Q: What is the target?

A: A corrinoid adenosyltransferase from a candidate-phylum bacterium, or possibly one domain of it. The site is a helical surface with an adjoining loop.

Target: MTSIVTKTGDAGMTGIIGGKRLSKTNPCFHACGTVDELNALIGVTLAEEHVPLHIREQLECTQHLLFQIGADLATPLESGFTLERMRPSQIEIVEEWICTLEESLPPITYFILPSGSRPGALLHQARTICRRAERWVVAFSQEENINKYIQIYLNRFSDYLFLAARKVNMENTALEMRALFSSS

Q: And the binder?

A: A 72-residue minibinder, initially without a reliable pose on the target. Every structure and change in binding here is predicted, not measured.

Starting design: SLEERLEELDKQYDEALELYKEYAKKVREEGGSGEAAQVYYKIMAALTYKMFALMREWYQVAEELEEEEDSQ

Backbone model:
Amino acid sequence: MTSIVTKTGDAGMTGIIGGKRLSKTNPCFHACGTVDELNALIGVTLAEEHVPLHIREQLECTQHLLFQIGADLATPLESGFTLERMRPSQIEIVEEWICTLEESLPPITYFILPSGSRPGALLHQARTICRRAERWVVAFSQEENINKYIQIYLNRFSDYLFLAARKVNMENTALEMRALFSSS
Amino acid sequence: SLEERLEELDKQYDEALELYKEYAKKVREEGGSGEAAQVYYKIMAALTYKMFALMREWYQVAEELEEEEDSQ
Repeated sequence: MTSIVTKTGDAGMTGIIGGKRLSKTNPCFHACGTVDELNALIGVTLAEEHVPLHIREQLECTQHLLFQIGADLATPLESGFTLERMRPSQIEIVEEWICTLEESLPPITYFILPSGSRPGALLHQARTICRRAERWVVAFSQEENINKYIQIYLNRFSDYLFLAARKVNMENTALEMRALFSSS
Repeated sequence: SLEERLEELDKQYDEALELYKEYAKKVREEGGSGEAAQVYYKIMAALTYKMFALMREWYQVAEELEEEEDSQ
């Protein structure tokens, strides 16, 4: 079995549990860093006053899970270290959130601009970062055997973020601007 | 035993998850808004934090079990 090993020190590397370290350009650090960036943006969103209570609670819960995901990513399955890993039940939870939001939103058949109220726009931004995090997790999974549920969760969570942004905009009476291009 | 504690913690976690799903359904039945839905959302939030606490305790027990096995 081969583990990815990098040197760390004053270069600002975050360690991988188990004594193995990676360079800042390794997909692991990109995945972890982008998950950390996503978590920080959720924190910015939560600083806004006009986030509906149930979405606020969902985002607060998510921040704990994203912290757990960061540690999970840093500890590939073959490292031999035991830690709390992302569970498939967390995917089930976000799927319930998606279901509830979809039922409360009018369907759309067109693209919308990622804008609106301040918290709605922040959630649209969070979705783009979540999608980038997922791409880095996929790249990392090609190099190490990591928890497969992380990628699935990030995919679902990006869908949640889109719906949550729409819901926040609707509850703040913000316009959902239709993208101006279309065929025919 | 510590193994029995892990099984009990898993059971409590699954029960909390199932109850969470039941309240999520109640929220949808209420149209996602109103005073009843607000109560259900608060219950769901509490269940989420309970599940986090159960996961943390499960991990602590698993570590104790691993240490016990290593000392034998």

Each variant is compared with the parent, the best design so far.

Q: Binder Y13, in helix 1, and R56, in helix 2, have no established contacts. Might Y13F/R56Q be expected to bind more poorly?

A: Yes, poorer binding is expected. Removing a hydroxyl and a charge leaves the pose uncertain, so no contact explains why.

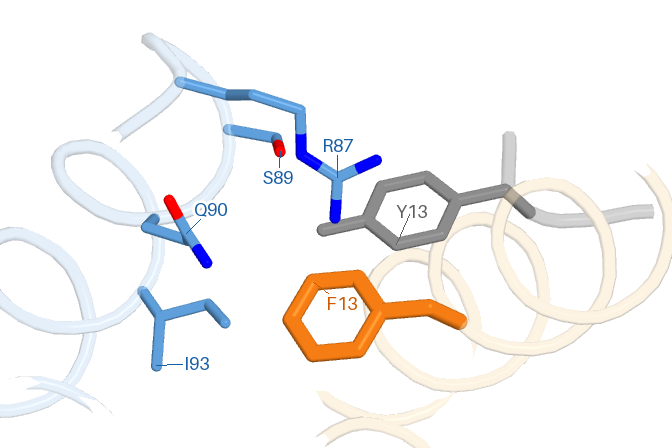
Y13F near target R87, S89, Q90 and I93, with the old side chain gray, the new orange and the target's residues blue. Only one of the repeated predictions is pictured each time, with dashes for its possible hydrogen bonds; some don't hold up in repeat predictions, and the text doesn't count them.

Q: Does L17N/Y49I, with one replacement in each helix, reduce predicted binding?

A: Yes, it does. Neither design docks convincingly, so the cause is unclear.

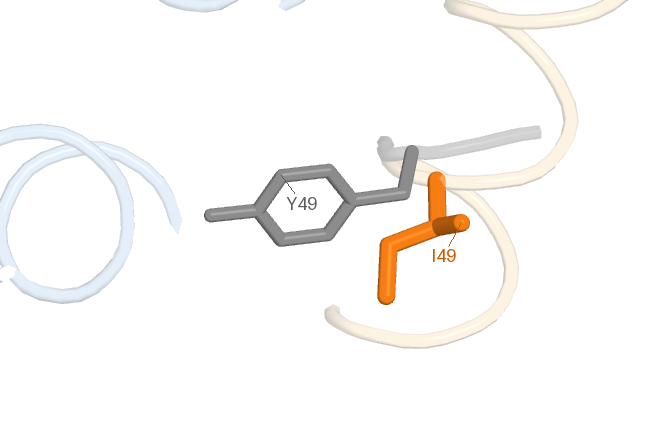
Y49I, with the old binder overlaid on the new pose and no target residue nearby.

Q: Classify the predicted effect of Y20M/Y49D, replacing a tyrosine in each helix: enhancing, neutral or detrimental?

A: Detrimental. Losing aromatic surface could matter, but the pose remains unresolved.

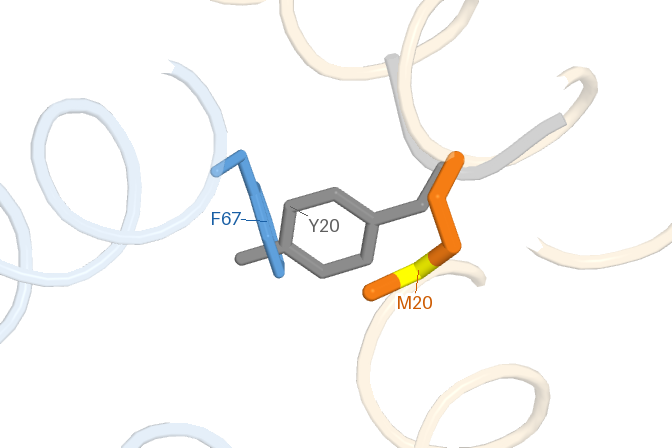
Y20M near target F67, with the old binder overlaid on the new pose.

Q: Might V27T/F52A, in helices 1 and 2 respectively, be expected to bind more poorly?

A: Yes, it should. Both replacements reduce hydrophobic surface, though there are no dependable contacts to interpret.

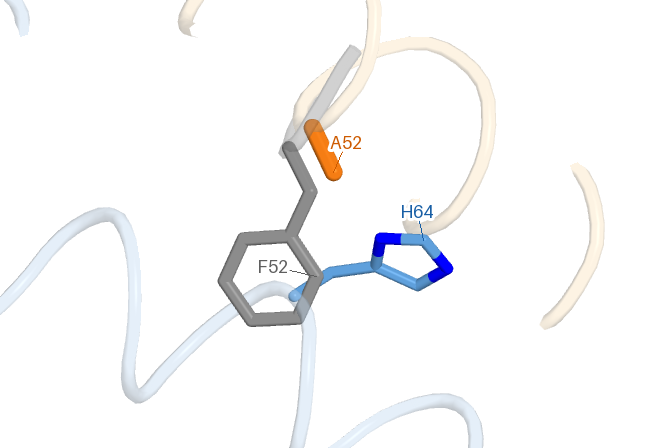
F52A near target H64, with the old binder overlaid on the new pose.

Q: Does F52K/M55R, adding positive charges to helix 2, reduce predicted binding?

A: Yes. Although the site has several glutamates, the added charges produce no settled pose.

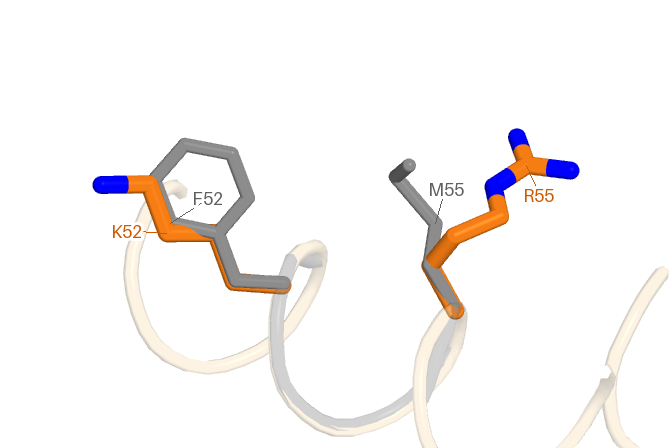
F52K/M55R, with the old binder overlaid on the new pose and no target residue nearby.

Q: How would predictions classify L17A/M55F, which shrinks one side chain and enlarges another?

A: Detrimental, for no visible reason, since placement stays uncertain.

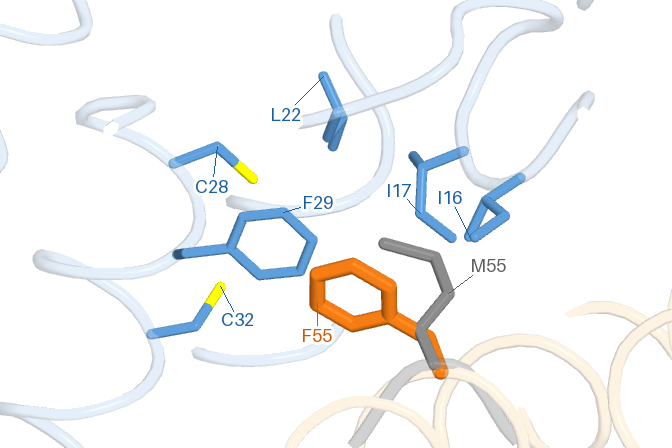
M55F near target I16, I17, L22, C28, F29 and C32, with the old binder overlaid on the new pose.

Q: Might D10E/R56H, lengthening a helix 1 acid and putting a ring in helix 2, be expected to bind more poorly?

A: Yes, weaker binding is expected, again without a trustworthy interface to explain it.

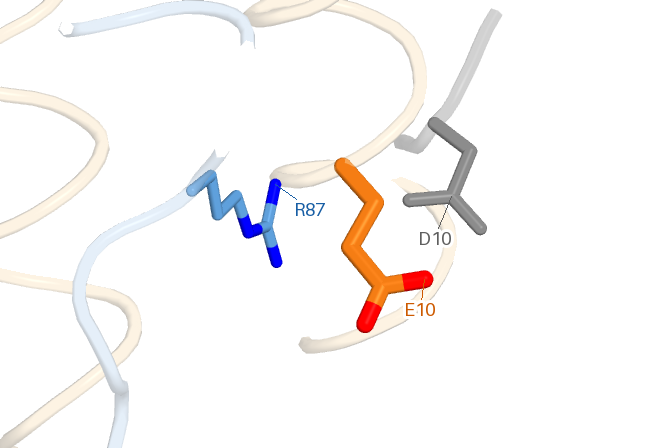
D10E near target R87.

Q: Does K21R/R28E, keeping one helix 1 charge and reversing another, reduce predicted binding?

A: Yes. An added acid might be repelled by this acidic site, but no reliable pose supports that. The starting design remains the parent.

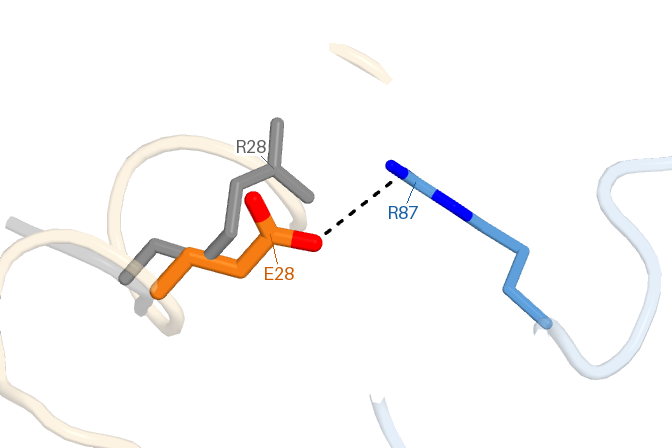
R28E near target R87, with the old binder overlaid on the new pose.

Q: Classify the predicted effect of T48V/M55S, at helix 2 positions without established contacts.

A: Strongly enhancing, and this becomes the parent. A credible pose appears: binder V48 packs against target C61, while S55 hydrogen-bonds to target E84 and R87. Valine probably suits the nonpolar patch and a small hydroxyl the charged loop, though their contributions cannot be separated.

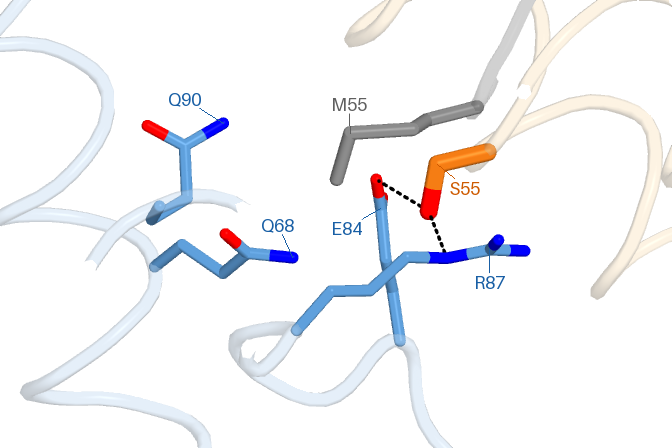
M55S near target Q68, E84, R87 and Q90.

Q: Binder A45 rests on target E57, and Y49 on target C61 and H64. Might A45T/Y49W be expected to bind more poorly?

A: No, it should bind far better, and both replacements are kept. T45 adds a hydrogen bond to E57, while W49 retains the tyrosine's partners. Binder V48 also reaches target I93, and F52 reaches target C61. The new bond and broader ring may together seat helix 2 more snugly.

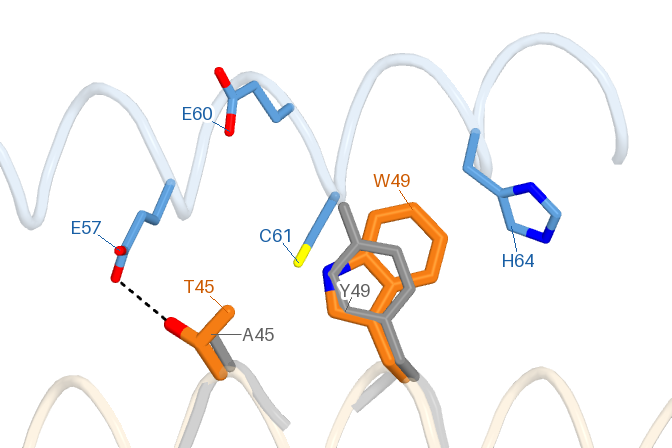
A45T/Y49W near target E57, E60, C61 and H64.

Q: Binder L17 touches target S89, and Y41, in helix 2, touches target H54. Does L17M/Y41L reduce predicted binding?

A: No, binding holds, and the parent stays. M17 shifts to target E92 and I93, while L41 keeps H54. Gains elsewhere, including binder V27 against target T100, may offset losses such as binder R28's salt bridge to target E103.

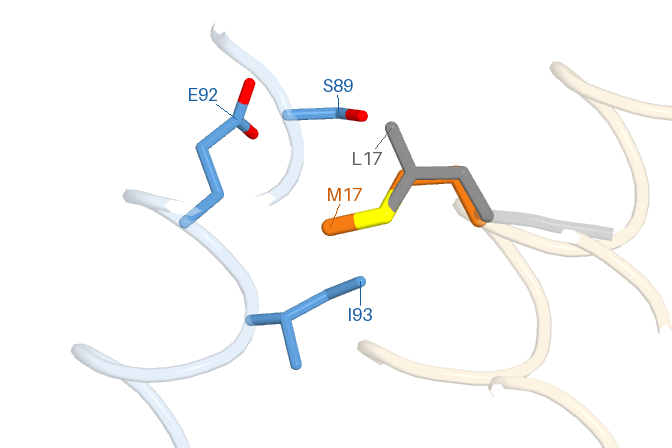
L17M near target S89, E92 and I93.

Q: Binder Y13 lies against target R87 and hydrogen-bonds to target S89; E66, in helix 2, hydrogen-bonds to target T82. Classify the predicted effect of Y13E/E66N.

A: Neutral, so neither is kept. E13 retains the S89 bond and, along with binder D10, forms a salt bridge to R87. However, binder S55 loses R87, and N66 only grazes T82. The exchanges seem to cancel.

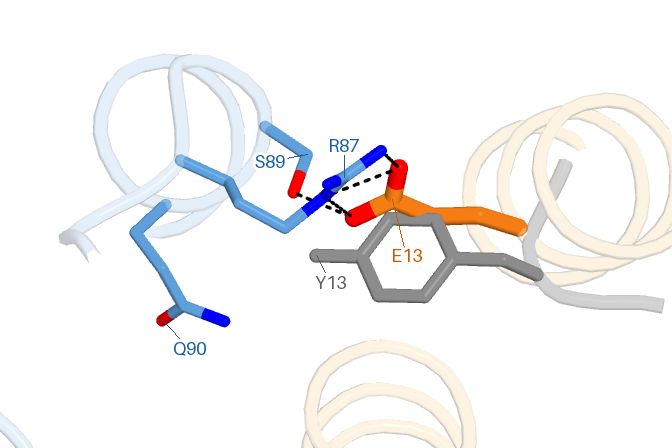
Y13E near target R87, S89 and Q90.

Q: Binder Y41 meets target H54, while F52 nestles among target C61, H64, L65 and Q90. Might Y41E/F52I be expected to bind more poorly?

A: Yes, far more poorly, and the pose becomes unreliable. Isoleucine may not fill the ring's space, or the new acid may be unwelcome near target E57.

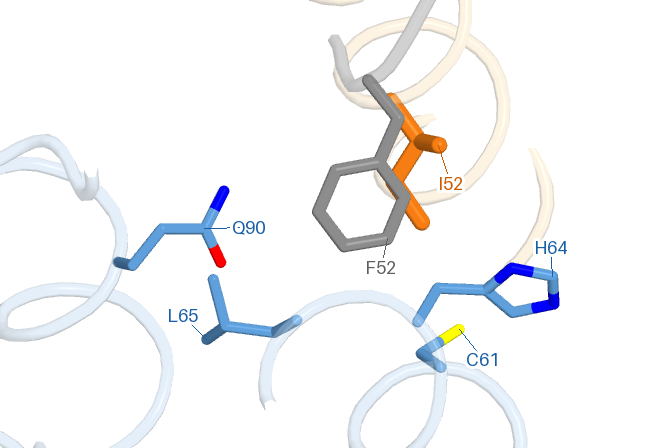
F52I near target C61, H64, L65 and Q90.

Q: Besides that Y41 contact, the parent's R56 makes a salt bridge and a backbone hydrogen bond with target E84. Does Y41V/R56K reduce predicted binding?

A: Yes, sharply. V41 still touches target H54, but K56 keeps only the backbone bond, and binder K21 leaves target E92. Lysine may lack arginine's reach, or valine may cover less than the tolerated leucine; neither is tested alone.

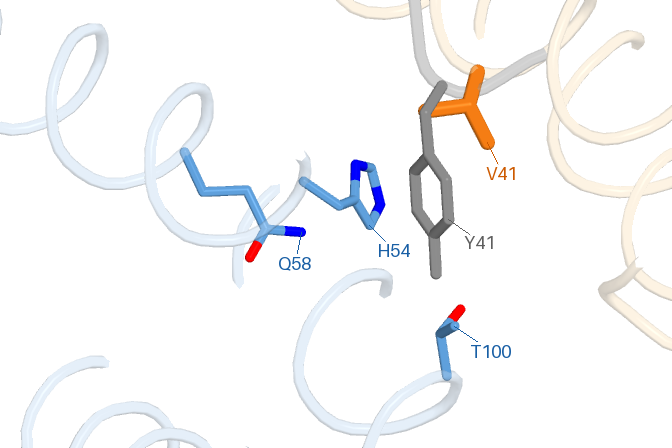
Y41V near target H54, Q58 and T100.

Q: Binder R28 pairs with target E96 and E103 and lies across target C99 and T100; W49 covers target C61 and H64. Classify the predicted effect of R28V/W49S.

A: Severely detrimental, with no dependable pose left. Removing both the charge pairing and the large ring probably weakens each helix's hold.

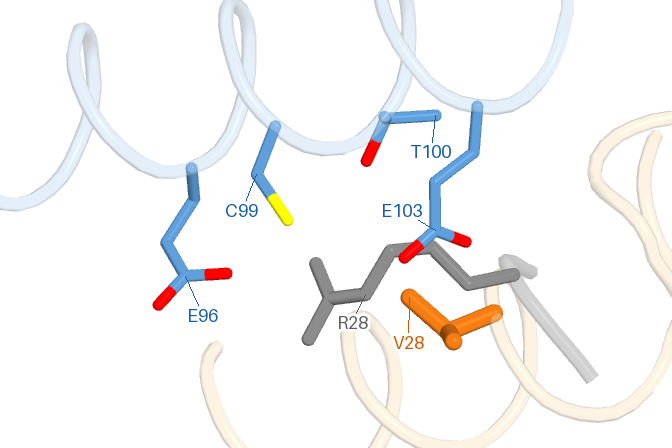
R28V near target E96, C99, T100 and E103.

Q: Binder F52 occupies the patch around target L65, and Y59, farther along helix 2, lies against target L83, E84 and R85. Might F52T/Y59N be expected to bind more poorly?

A: Yes, much more poorly, and the docking is no longer credible. Small polar side chains probably cannot replace the packing of these rings.

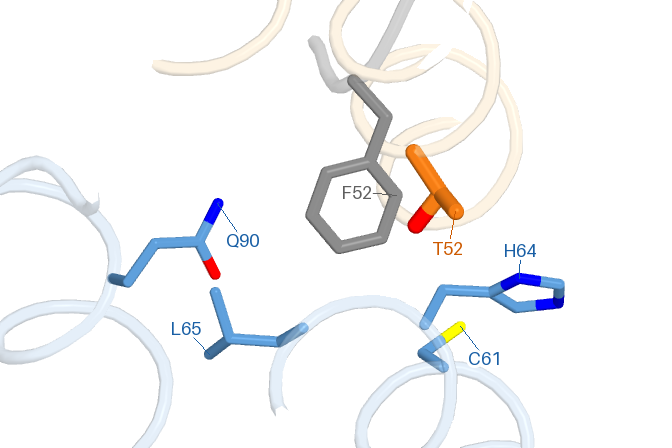
F52T near target C61, H64, L65 and Q90.

Q: Binder Y20 packs against target I93 and E96 and hydrogen-bonds to target W97; A62, in helix 2, has no lasting contact. Does Y20F/A62L reduce predicted binding?

A: No, it increases it, and both are kept. F20 trades the hydrogen bond for packing against W97, while L62 just brushes target T82. Binder V27 and Y41 gain target T100, though R28 loses its bridge to target E103. A nonpolar ring may fit better here, but L62 could also contribute.

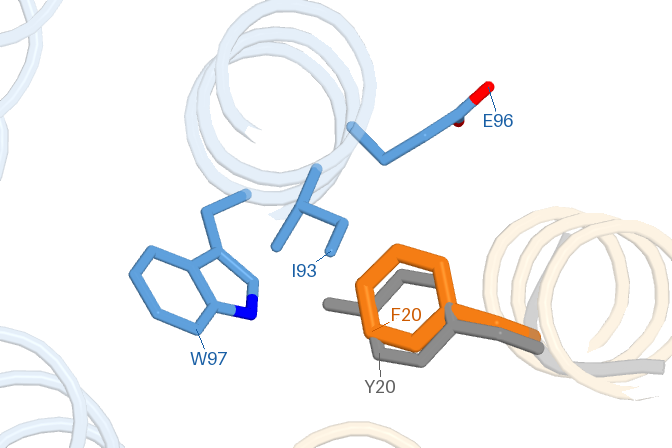
Y20F near target I93, E96 and W97.

Q: Which design is best overall?

A: The one carrying Y20F/A45T/T48V/Y49W/M55S/A62L, predicted to bind far better than the start, with a well-defined interface.

Final design: SLEERLEELDKQYDEALELFKEYAKKVREEGGSGEAAQVYYKIMTALVWKMFALSREWYQVLEELEEEEDSQ

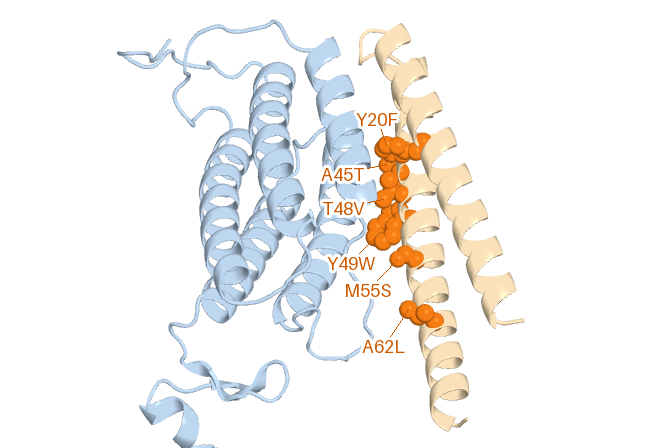
The final complex, with the target pale blue, the binder pale orange and side chains differing from the start as orange spheres.

Q: What does this target want from a binder?

A: The predictions favor a nonpolar center: binder F20, V48, W49, M51 and F52 covering target C61, H64, L65, I93 and W97. Around it, they favor small hydroxyl side chains at binder 45 and 55, bonding to target E57 and to E84 and R87 respectively. Binder K21, R28 and K42 supply positive charges for target E92, E96 and E57, while binder R56 and Y59 hold the loop around target E84.

Binder positions 13 and 17 appear more flexible, as does 41, which tolerates leucine. Replacements come in pairs, so individual blame is uncertain, but the predictions argue against shrinking the rings at binder 49, 52 and 59, removing the arginines at 28 and 56, or placing valine or glutamate at 41.